# Fitting a minibinder to an ArsR family regulator

How can a small protein cover a greasy surface while accommodating the charges around it? That is the problem posed by this site on a putative ArsR family transcriptional regulator from Verrucomicrobiota, where leucine, tryptophan and phenylalanine lie close to acidic and basic side chains.

Target sequence: MATKKVKADRCVTMLKALADEHRWDIVRTLLAESLSVSQLGERLGMPQPNVSKHLAILRAAGIVVTERVGKEVRGGIAAAFRAELSRNKNRLDLGCCSFDFNAARK

Starting binder, 79 residues: SPDLSPEEVRRIGTRILREEYGVTDEEEIRVAAEKLAEIWPNVAEAFREAGEADTVSPETILKIMAVFLRILIEIYRAQ

All structures and outcomes here come from a structural model, so they are plausible but untested predictions. Each step makes two replacements in the binder and is compared with the baseline, the best design up to that point.

## Step 1

What happens on changing asparagine 42 to valine in helix 2 and phenylalanine 68 to glutamate in helix 3?

Prediction: The effect is negative, and no reliable pose emerges. Binder Asn42 only grazes target Cys96, but binder Phe68 rests against target Leu15, Leu18, Ala19, Leu94 and Phe99. Burying a carboxylate among those nonpolar groups is the likelier problem, although the replacements are not tested separately.

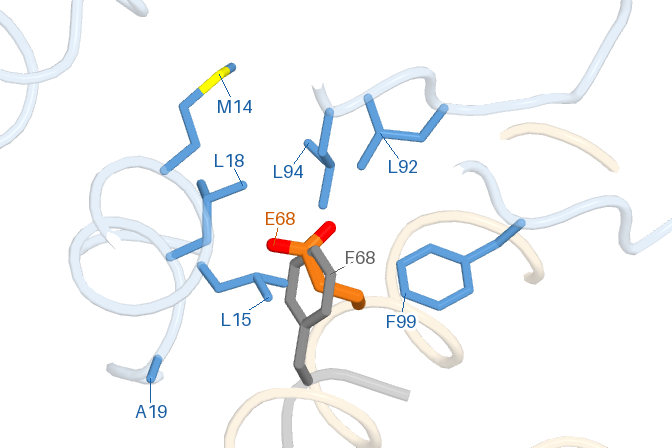
Phenylalanine 68 to glutamate near target Leu15, Leu18 and Phe99, with the old side chain gray, the new one orange and target residues blue. Only one of the repeated predictions is pictured each time, with dashes for its possible hydrogen bonds; a bond that most other predictions lack is treated as absent in the text.

## Step 2

How does the binder respond to glutamate 52 to tryptophan, in a loop, and valine 67 to leucine, in helix 3?

Prediction: The effect is negative. Binder Trp52 lies against target Val12 and Lys16 but gives up the glutamate's salt bridge to that lysine. Binder Leu67 keeps target Ala19 and adds Asp20, while binder Ile75 loses target Trp24 and Arg28. The new packing may not repay these losses.

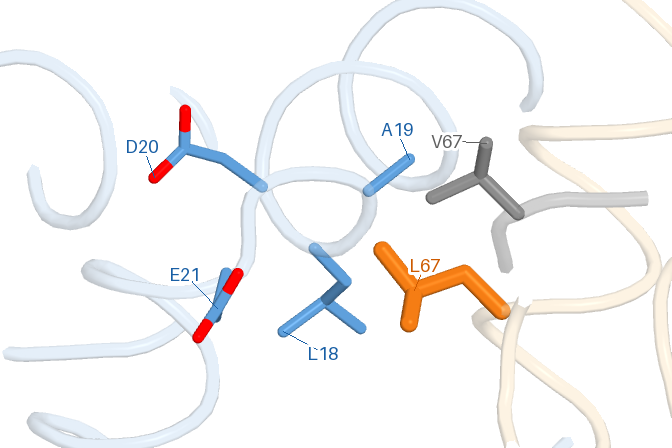
Valine 67 to leucine beside target Ala19 and Asp20.

## Step 3

What follows from alanine 50 to lysine in helix 2, with glutamate 52 to leucine in the loop?

Prediction: A strongly negative effect, with no dependable placement of the binder. Its Ala50 fits against target Ala8 and Asp9, where a long lysine may lack room. Leucine also cannot keep the salt bridge to target Lys16, so either replacement could be responsible.

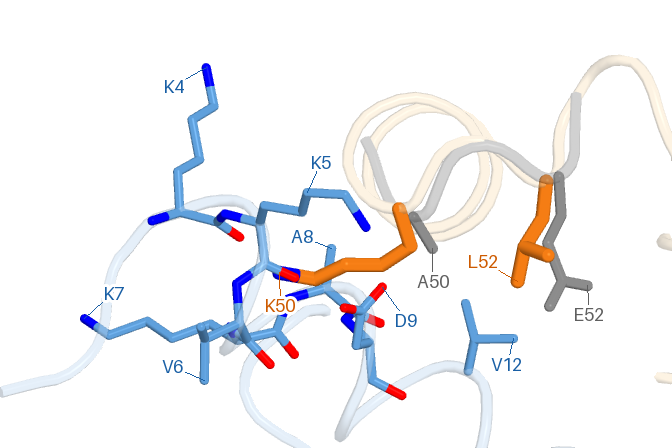
Alanine 50 to lysine and glutamate 52 to leucine, laid onto the earlier pose near target Ala8, Asp9 and Val12.

## Step 4

What comes of alanine 46 to glycine and phenylalanine 47 to methionine, neighbors in helix 2?

Prediction: The effect is strongly negative, leaving the pose uncertain. In the baseline, binder Ala46 meets target Ala8 and Cys96, and binder Phe47 covers target Val12, Leu15 and Lys16. Glycine removes a methyl group and tends to destabilize helices, while methionine swaps a rigid ring for a flexible chain. Both could loosen this face.

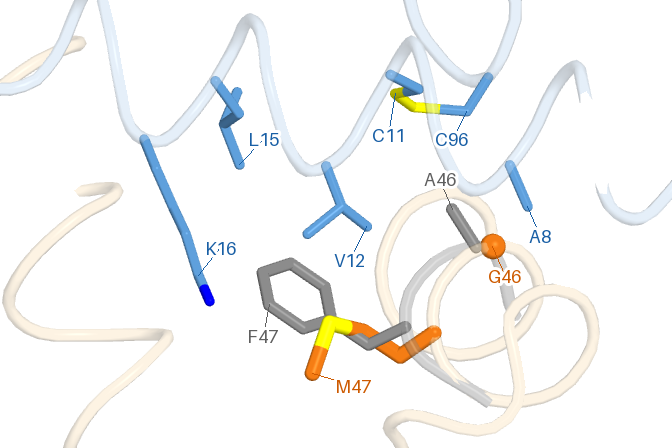
Alanine 46 to glycine and phenylalanine 47 to methionine, overlaid on the earlier pose by target Ala8, Val12, Leu15 and Cys96.

## Step 5

How do glutamate 49 to alanine in helix 2 and glutamate 52 to aspartate in the loop fare?

Prediction: The effect is roughly neutral, and the baseline stays. Binder Ala49 gives up a salt bridge to target Lys4 and only brushes target Lys5 and Ala8. Binder Asp52, though shorter than glutamate, still pairs with target Lys16. The Lys4 bridge therefore seems dispensable in this combination.

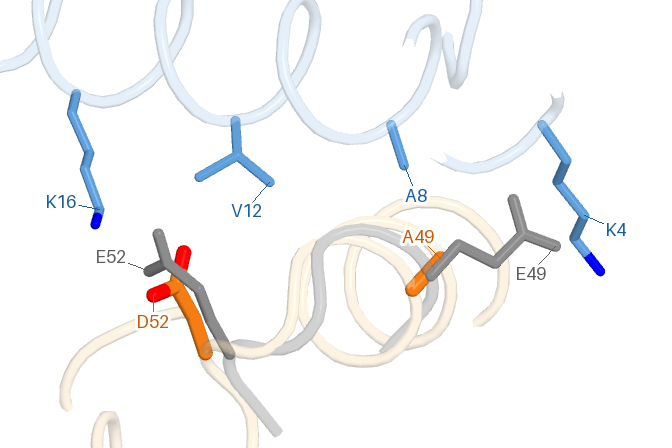
Glutamate 49 to alanine and glutamate 52 to aspartate, with target Lys4, Ala8 and Lys16.

## Step 6

What results from valine 67 to leucine and isoleucine 75 to lysine, both in helix 3?

Prediction: The effect is positive, and both replacements enter the baseline. Binder Leu67 touches target Ala19, as valine does. Binder Lys75 has no lasting contact, whereas the isoleucine lies against target Trp24 and Arg28. These contacts do not explain the gain. Leucine and lysine both favor helices more than the β-branched residues they replace, which may help. The result also casts suspicion on binder Trp52 in step 2.

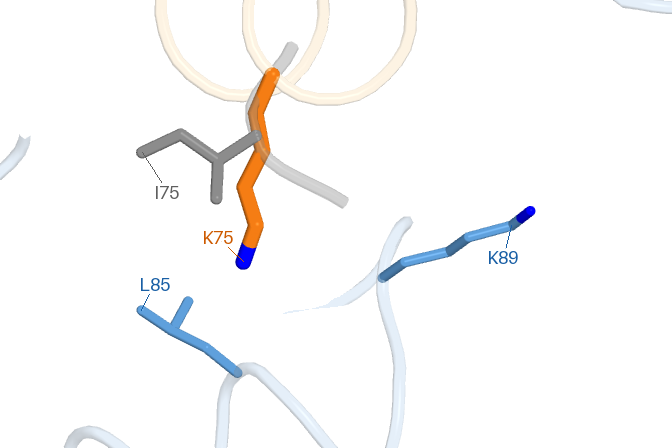
Isoleucine 75 to lysine, with the old binder laid onto the new pose and target Leu85 and Lys89 drawn.

## Step 7

Late in helix 3, what is the effect of isoleucine 73 to aspartate and tyrosine 76 to aspartate?

Prediction: It is negative. Binder position 73 has no stable target contact before or after, while position 76 loses the tyrosine's packing against target Asn90. Aspartate is a poor helix former, and two placed a turn apart may repel each other, so some of the cost could lie within the binder.

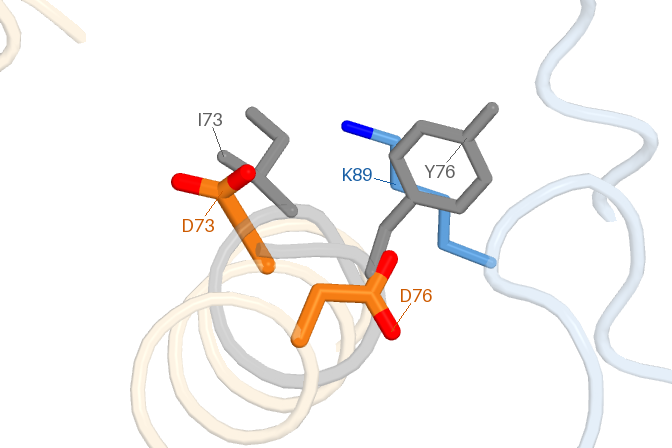
Isoleucine 73 and tyrosine 76 to aspartate near target Lys89, with the old binder laid onto the new pose.

## Step 8

What do phenylalanine 47 to tyrosine in helix 2 and phenylalanine 68 to tyrosine in helix 3 do?

Prediction: Their combined effect is negative. Binder Tyr47 still meets target Val12. Binder Tyr68 retains target Leu15, Leu18, Leu92, Leu94 and Phe99 and adds a hydrogen bond to the backbone of target Met14. That bond may not repay the cost of taking a hydroxyl out of water. Binder Arg70 also comes close to the like-charged target Arg28.

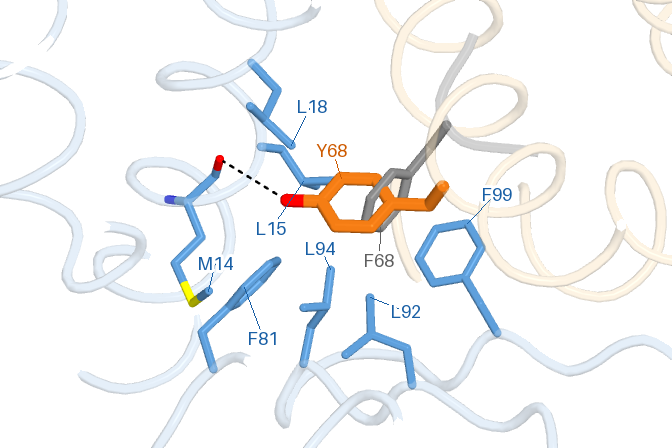
Phenylalanine 68 to tyrosine among target Met14, Leu15, Leu18 and Phe99.

## Step 9

Where do methionine 65 to glutamine in helix 3 and glutamine 79 to glutamate at the C-terminus lead?

Prediction: To a strongly negative effect. Neither original residue holds a steady target contact. Afterward, binder Gln65 lies against target Phe99 and binder Glu79 skims target Lys89. The pose shifts, taking binder Ala50 off target Ala8 and Asp9, and binder Leu67 off target Ala19. Methionine may support the binder's own fold, which target contacts would not reveal.

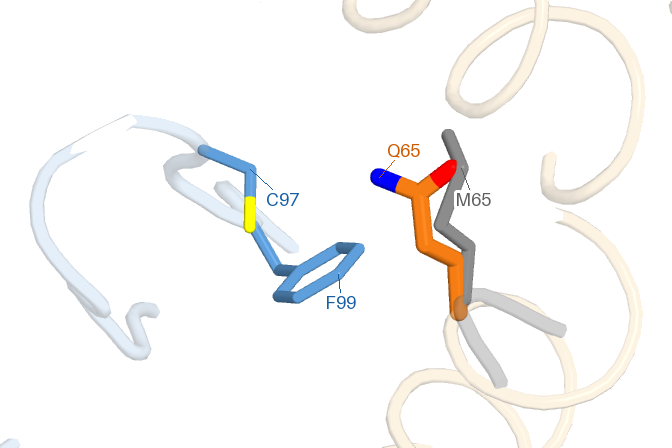
Methionine 65 to glutamine by target Cys97 and Phe99, with the old binder laid onto the new pose.

## Step 10

How does helix 3 take isoleucine 71 to aspartate and arginine 77 to glutamate?

Prediction: The effect is negative. Binder position 71 trades packing on target Trp24 for a salt bridge with target Arg28, while position 77 remains without a steady partner. The binder moves, and its Ile64 leaves target Leu15 for Leu18. The new ion pair may not make up for the disturbed packing.

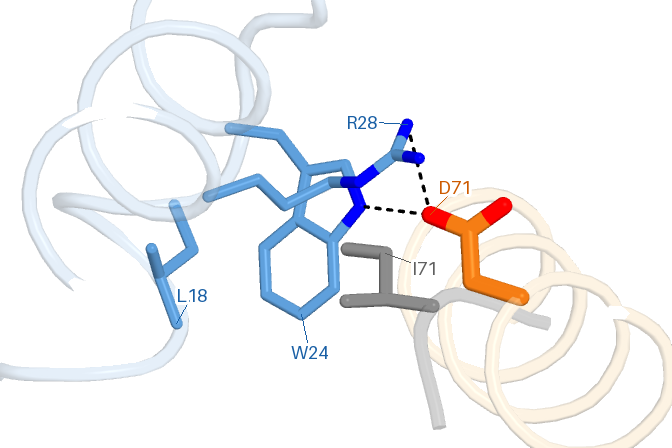
Isoleucine 71 to aspartate beside target Trp24 and Arg28.

## Step 11

What happens with alanine 66 to lysine and alanine 78 to arginine, both in helix 3?

Prediction: The effect is strongly positive, and both are carried into the baseline. Direct contacts explain little: binder Lys66 makes no steady one, and binder Arg78 only grazes target Ala103.

The pose shifts, however. Binder Lys63 now lies against target Ala19 and forms a salt bridge with target Asp20, and binder Asn42 settles on target Cys96. Some packing is lost, including binder Ile39 on target Phe99 and binder Phe68 on target Leu18. The gain plausibly comes from this reseating, though neither replacement can be credited alone.

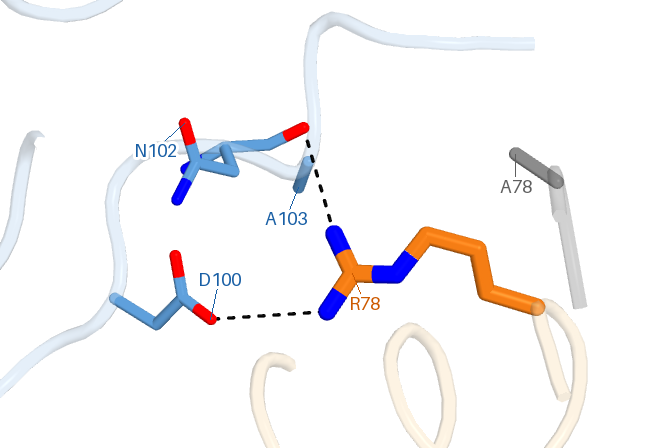
Alanine 78 to arginine near target Asn102 and Ala103, with the old binder laid onto the new pose.

## Step 12

What follows from alanine 50 to lysine in helix 2 and leucine 67 to tyrosine in helix 3?

Prediction: The effect is strongly negative, and the model finds no convincing pose. In the baseline, binder Ala50 nestles against target Ala8, Asp9 and Val12, and binder Leu67 sits among target Leu18, Ala19, Trp24 and Phe99. Larger, more polar side chains could crowd either spot.

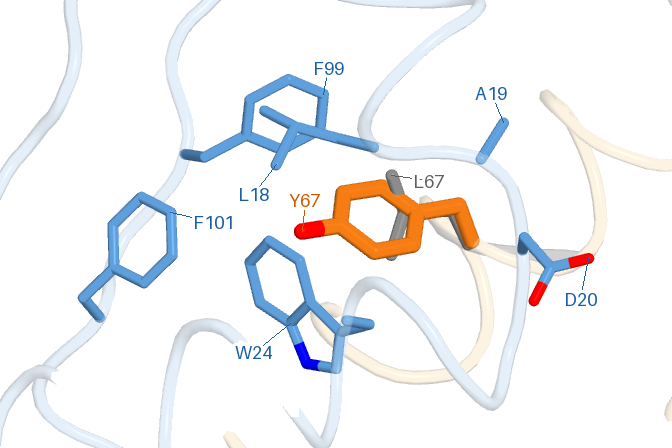
Leucine 67 to tyrosine, overlaid on the earlier pose among target Leu18, Ala19, Trp24 and Phe99.

## Step 13

How do glutamate 52 to glutamine in the loop and arginine 78 to tyrosine in helix 3 turn out?

Prediction: Their effect is strongly negative, with no trustworthy pose. Glutamine keeps roughly the shape of binder Glu52 but lacks the charge for a salt bridge with target Lys16. Tyrosine removes binder Arg78, which has little direct contact but arrives with the gain in step 11. Either loss might matter.

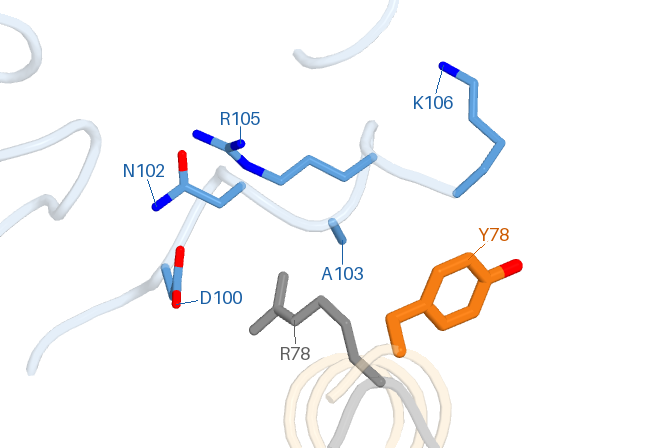
Arginine 78 to tyrosine, laid onto the earlier pose near target Asp100, Asn102 and Ala103.

## Step 14

Within helix 2, what comes of asparagine 42 to tyrosine and alanine 50 to asparagine?

Prediction: A strongly negative effect, and the binder's position becomes uncertain. Its Asn42 rests on target Cys96, where a ring may be too bulky. At binder position 50, asparagine brings a larger, less helix-friendly group to the close fit with target Ala8, Asp9 and Val12.

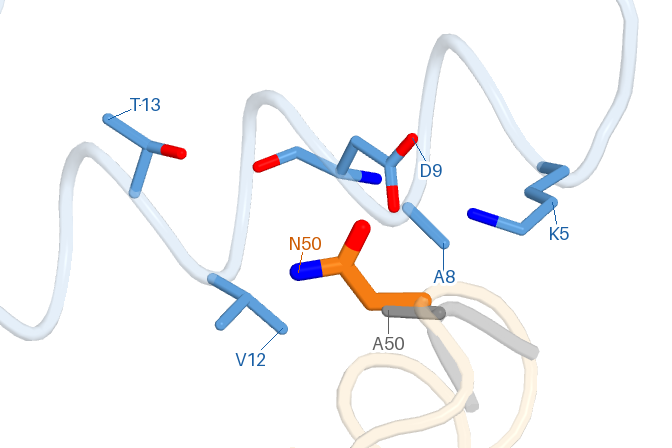
Alanine 50 to asparagine, overlaid on the earlier pose by target Ala8, Asp9 and Val12.

## Step 15

What is the outcome of alanine 50 to glutamate in helix 2 and isoleucine 71 to asparagine in helix 3?

Prediction: The effect is negative. Binder Glu50 keeps the alanine's packing partners, adding a salt bridge to target Lys5 and a hydrogen bond to the backbone of target Asp9. It also sits near Asp9's negative charge, which may offset those gains. Binder Asn71 keeps target Phe99, loses Trp24 and hydrogen-bonds to the Asp100 backbone.

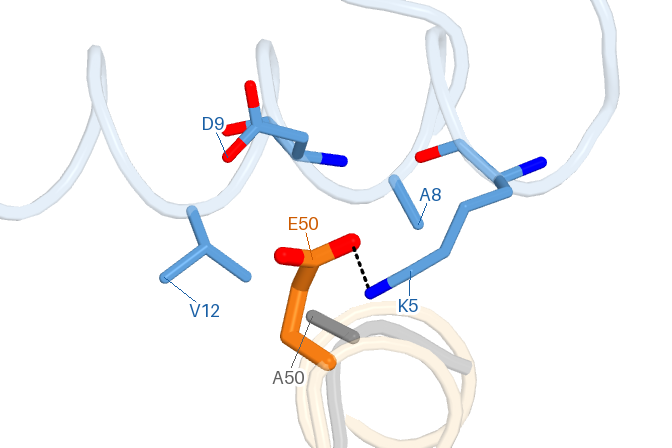
Alanine 50 to glutamate beside target Lys5, Ala8, Asp9 and Val12.

## Step 16

What do leucine 67 to isoleucine and isoleucine 71 to asparagine do together in helix 3?

Prediction: The effect is about neutral, so neither is kept. Binder Ile67 preserves the leucine's contacts and adds target Glu21. Binder Asn71 holds both target Trp24 and Phe99 and again bonds to the Asp100 backbone. Its tolerance here suggests that binder Glu50 is the costlier replacement in step 15, unless Ile67 is compensating.

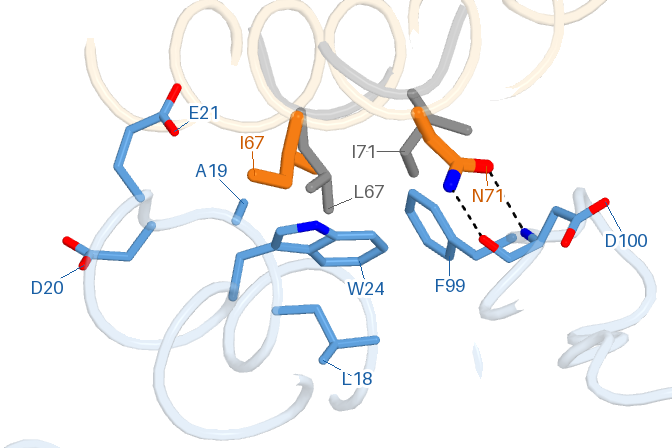
Leucine 67 to isoleucine and isoleucine 71 to asparagine, with target Glu21, Trp24, Phe99 and Asp100.

## Step 17

How does helix 2 respond to alanine 46 to tryptophan and alanine 50 to leucine?

Prediction: The effect is strongly negative, and no credible pose remains. Binder Ala46 lies against target Cys11 and Cys96, and binder Ala50 against target Ala8, Asp9 and Val12. Both replacements are hydrophobic, but their bulk probably prevents the helices from approaching closely.

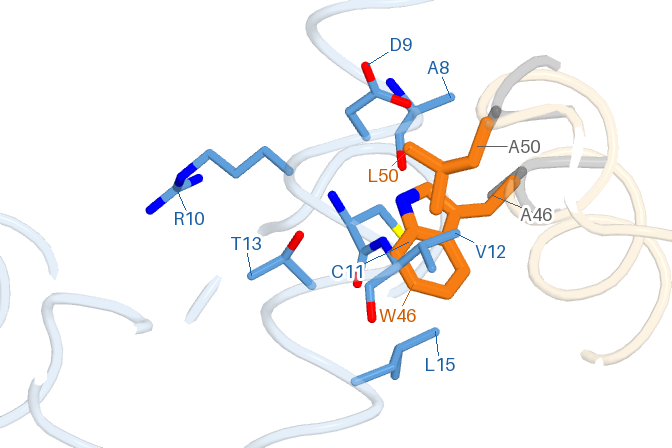
Alanine 46 to tryptophan and alanine 50 to leucine, laid onto the earlier pose by target Ala8, Asp9, Cys11 and Val12.

## What does this target want from a binder?

The best design comes from step 11 and is predicted to be far better than the start, with a confidently modelled interface. It carries alanine 66 to lysine, valine 67 to leucine, isoleucine 75 to lysine and alanine 78 to arginine.

Final sequence: SPDLSPEEVRRIGTRILREEYGVTDEEEIRVAAEKLAEIWPNVAEAFREAGEADTVSPETILKIMKLFLRILIEKYRRQ

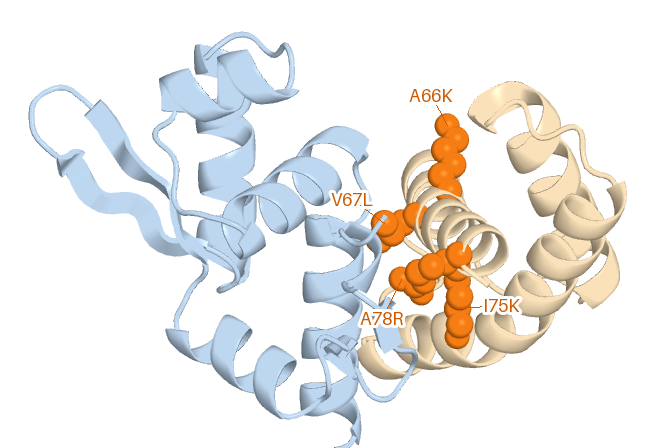
The whole final complex, with the target pale blue, the binder pale orange and side chains that differ from the start as orange spheres.

The predictions favor a nonpolar center on binder helix 3, where Ile64, Leu67, Phe68 and Ile71 together cover target Leu15, Leu18, Ala19, Trp24 and Phe99. Position 67 accepts leucine or isoleucine, and position 71 can tolerate asparagine. On helix 2, they favor alanine at 46 and 50, close to the target's first helix, and phenylalanine at 47 against target Val12.

Around this center, the modelled charges are complementary: binder Glu52 pairs with target Lys16, Lys63 with Asp20, Arg70 with Asp25 and Glu74 with Arg28. Every variant lacking an acid at binder position 52 fares worse. Basic residues at binder positions 66, 75 and 78 accompany the gains despite little direct contact.

Because the replacements come in pairs, individual causes remain inferences. Still, the predictions argue against bulk at binder positions 46 and 50, polar groups at 68, and trading a good fit for an extra salt bridge or hydrogen bond.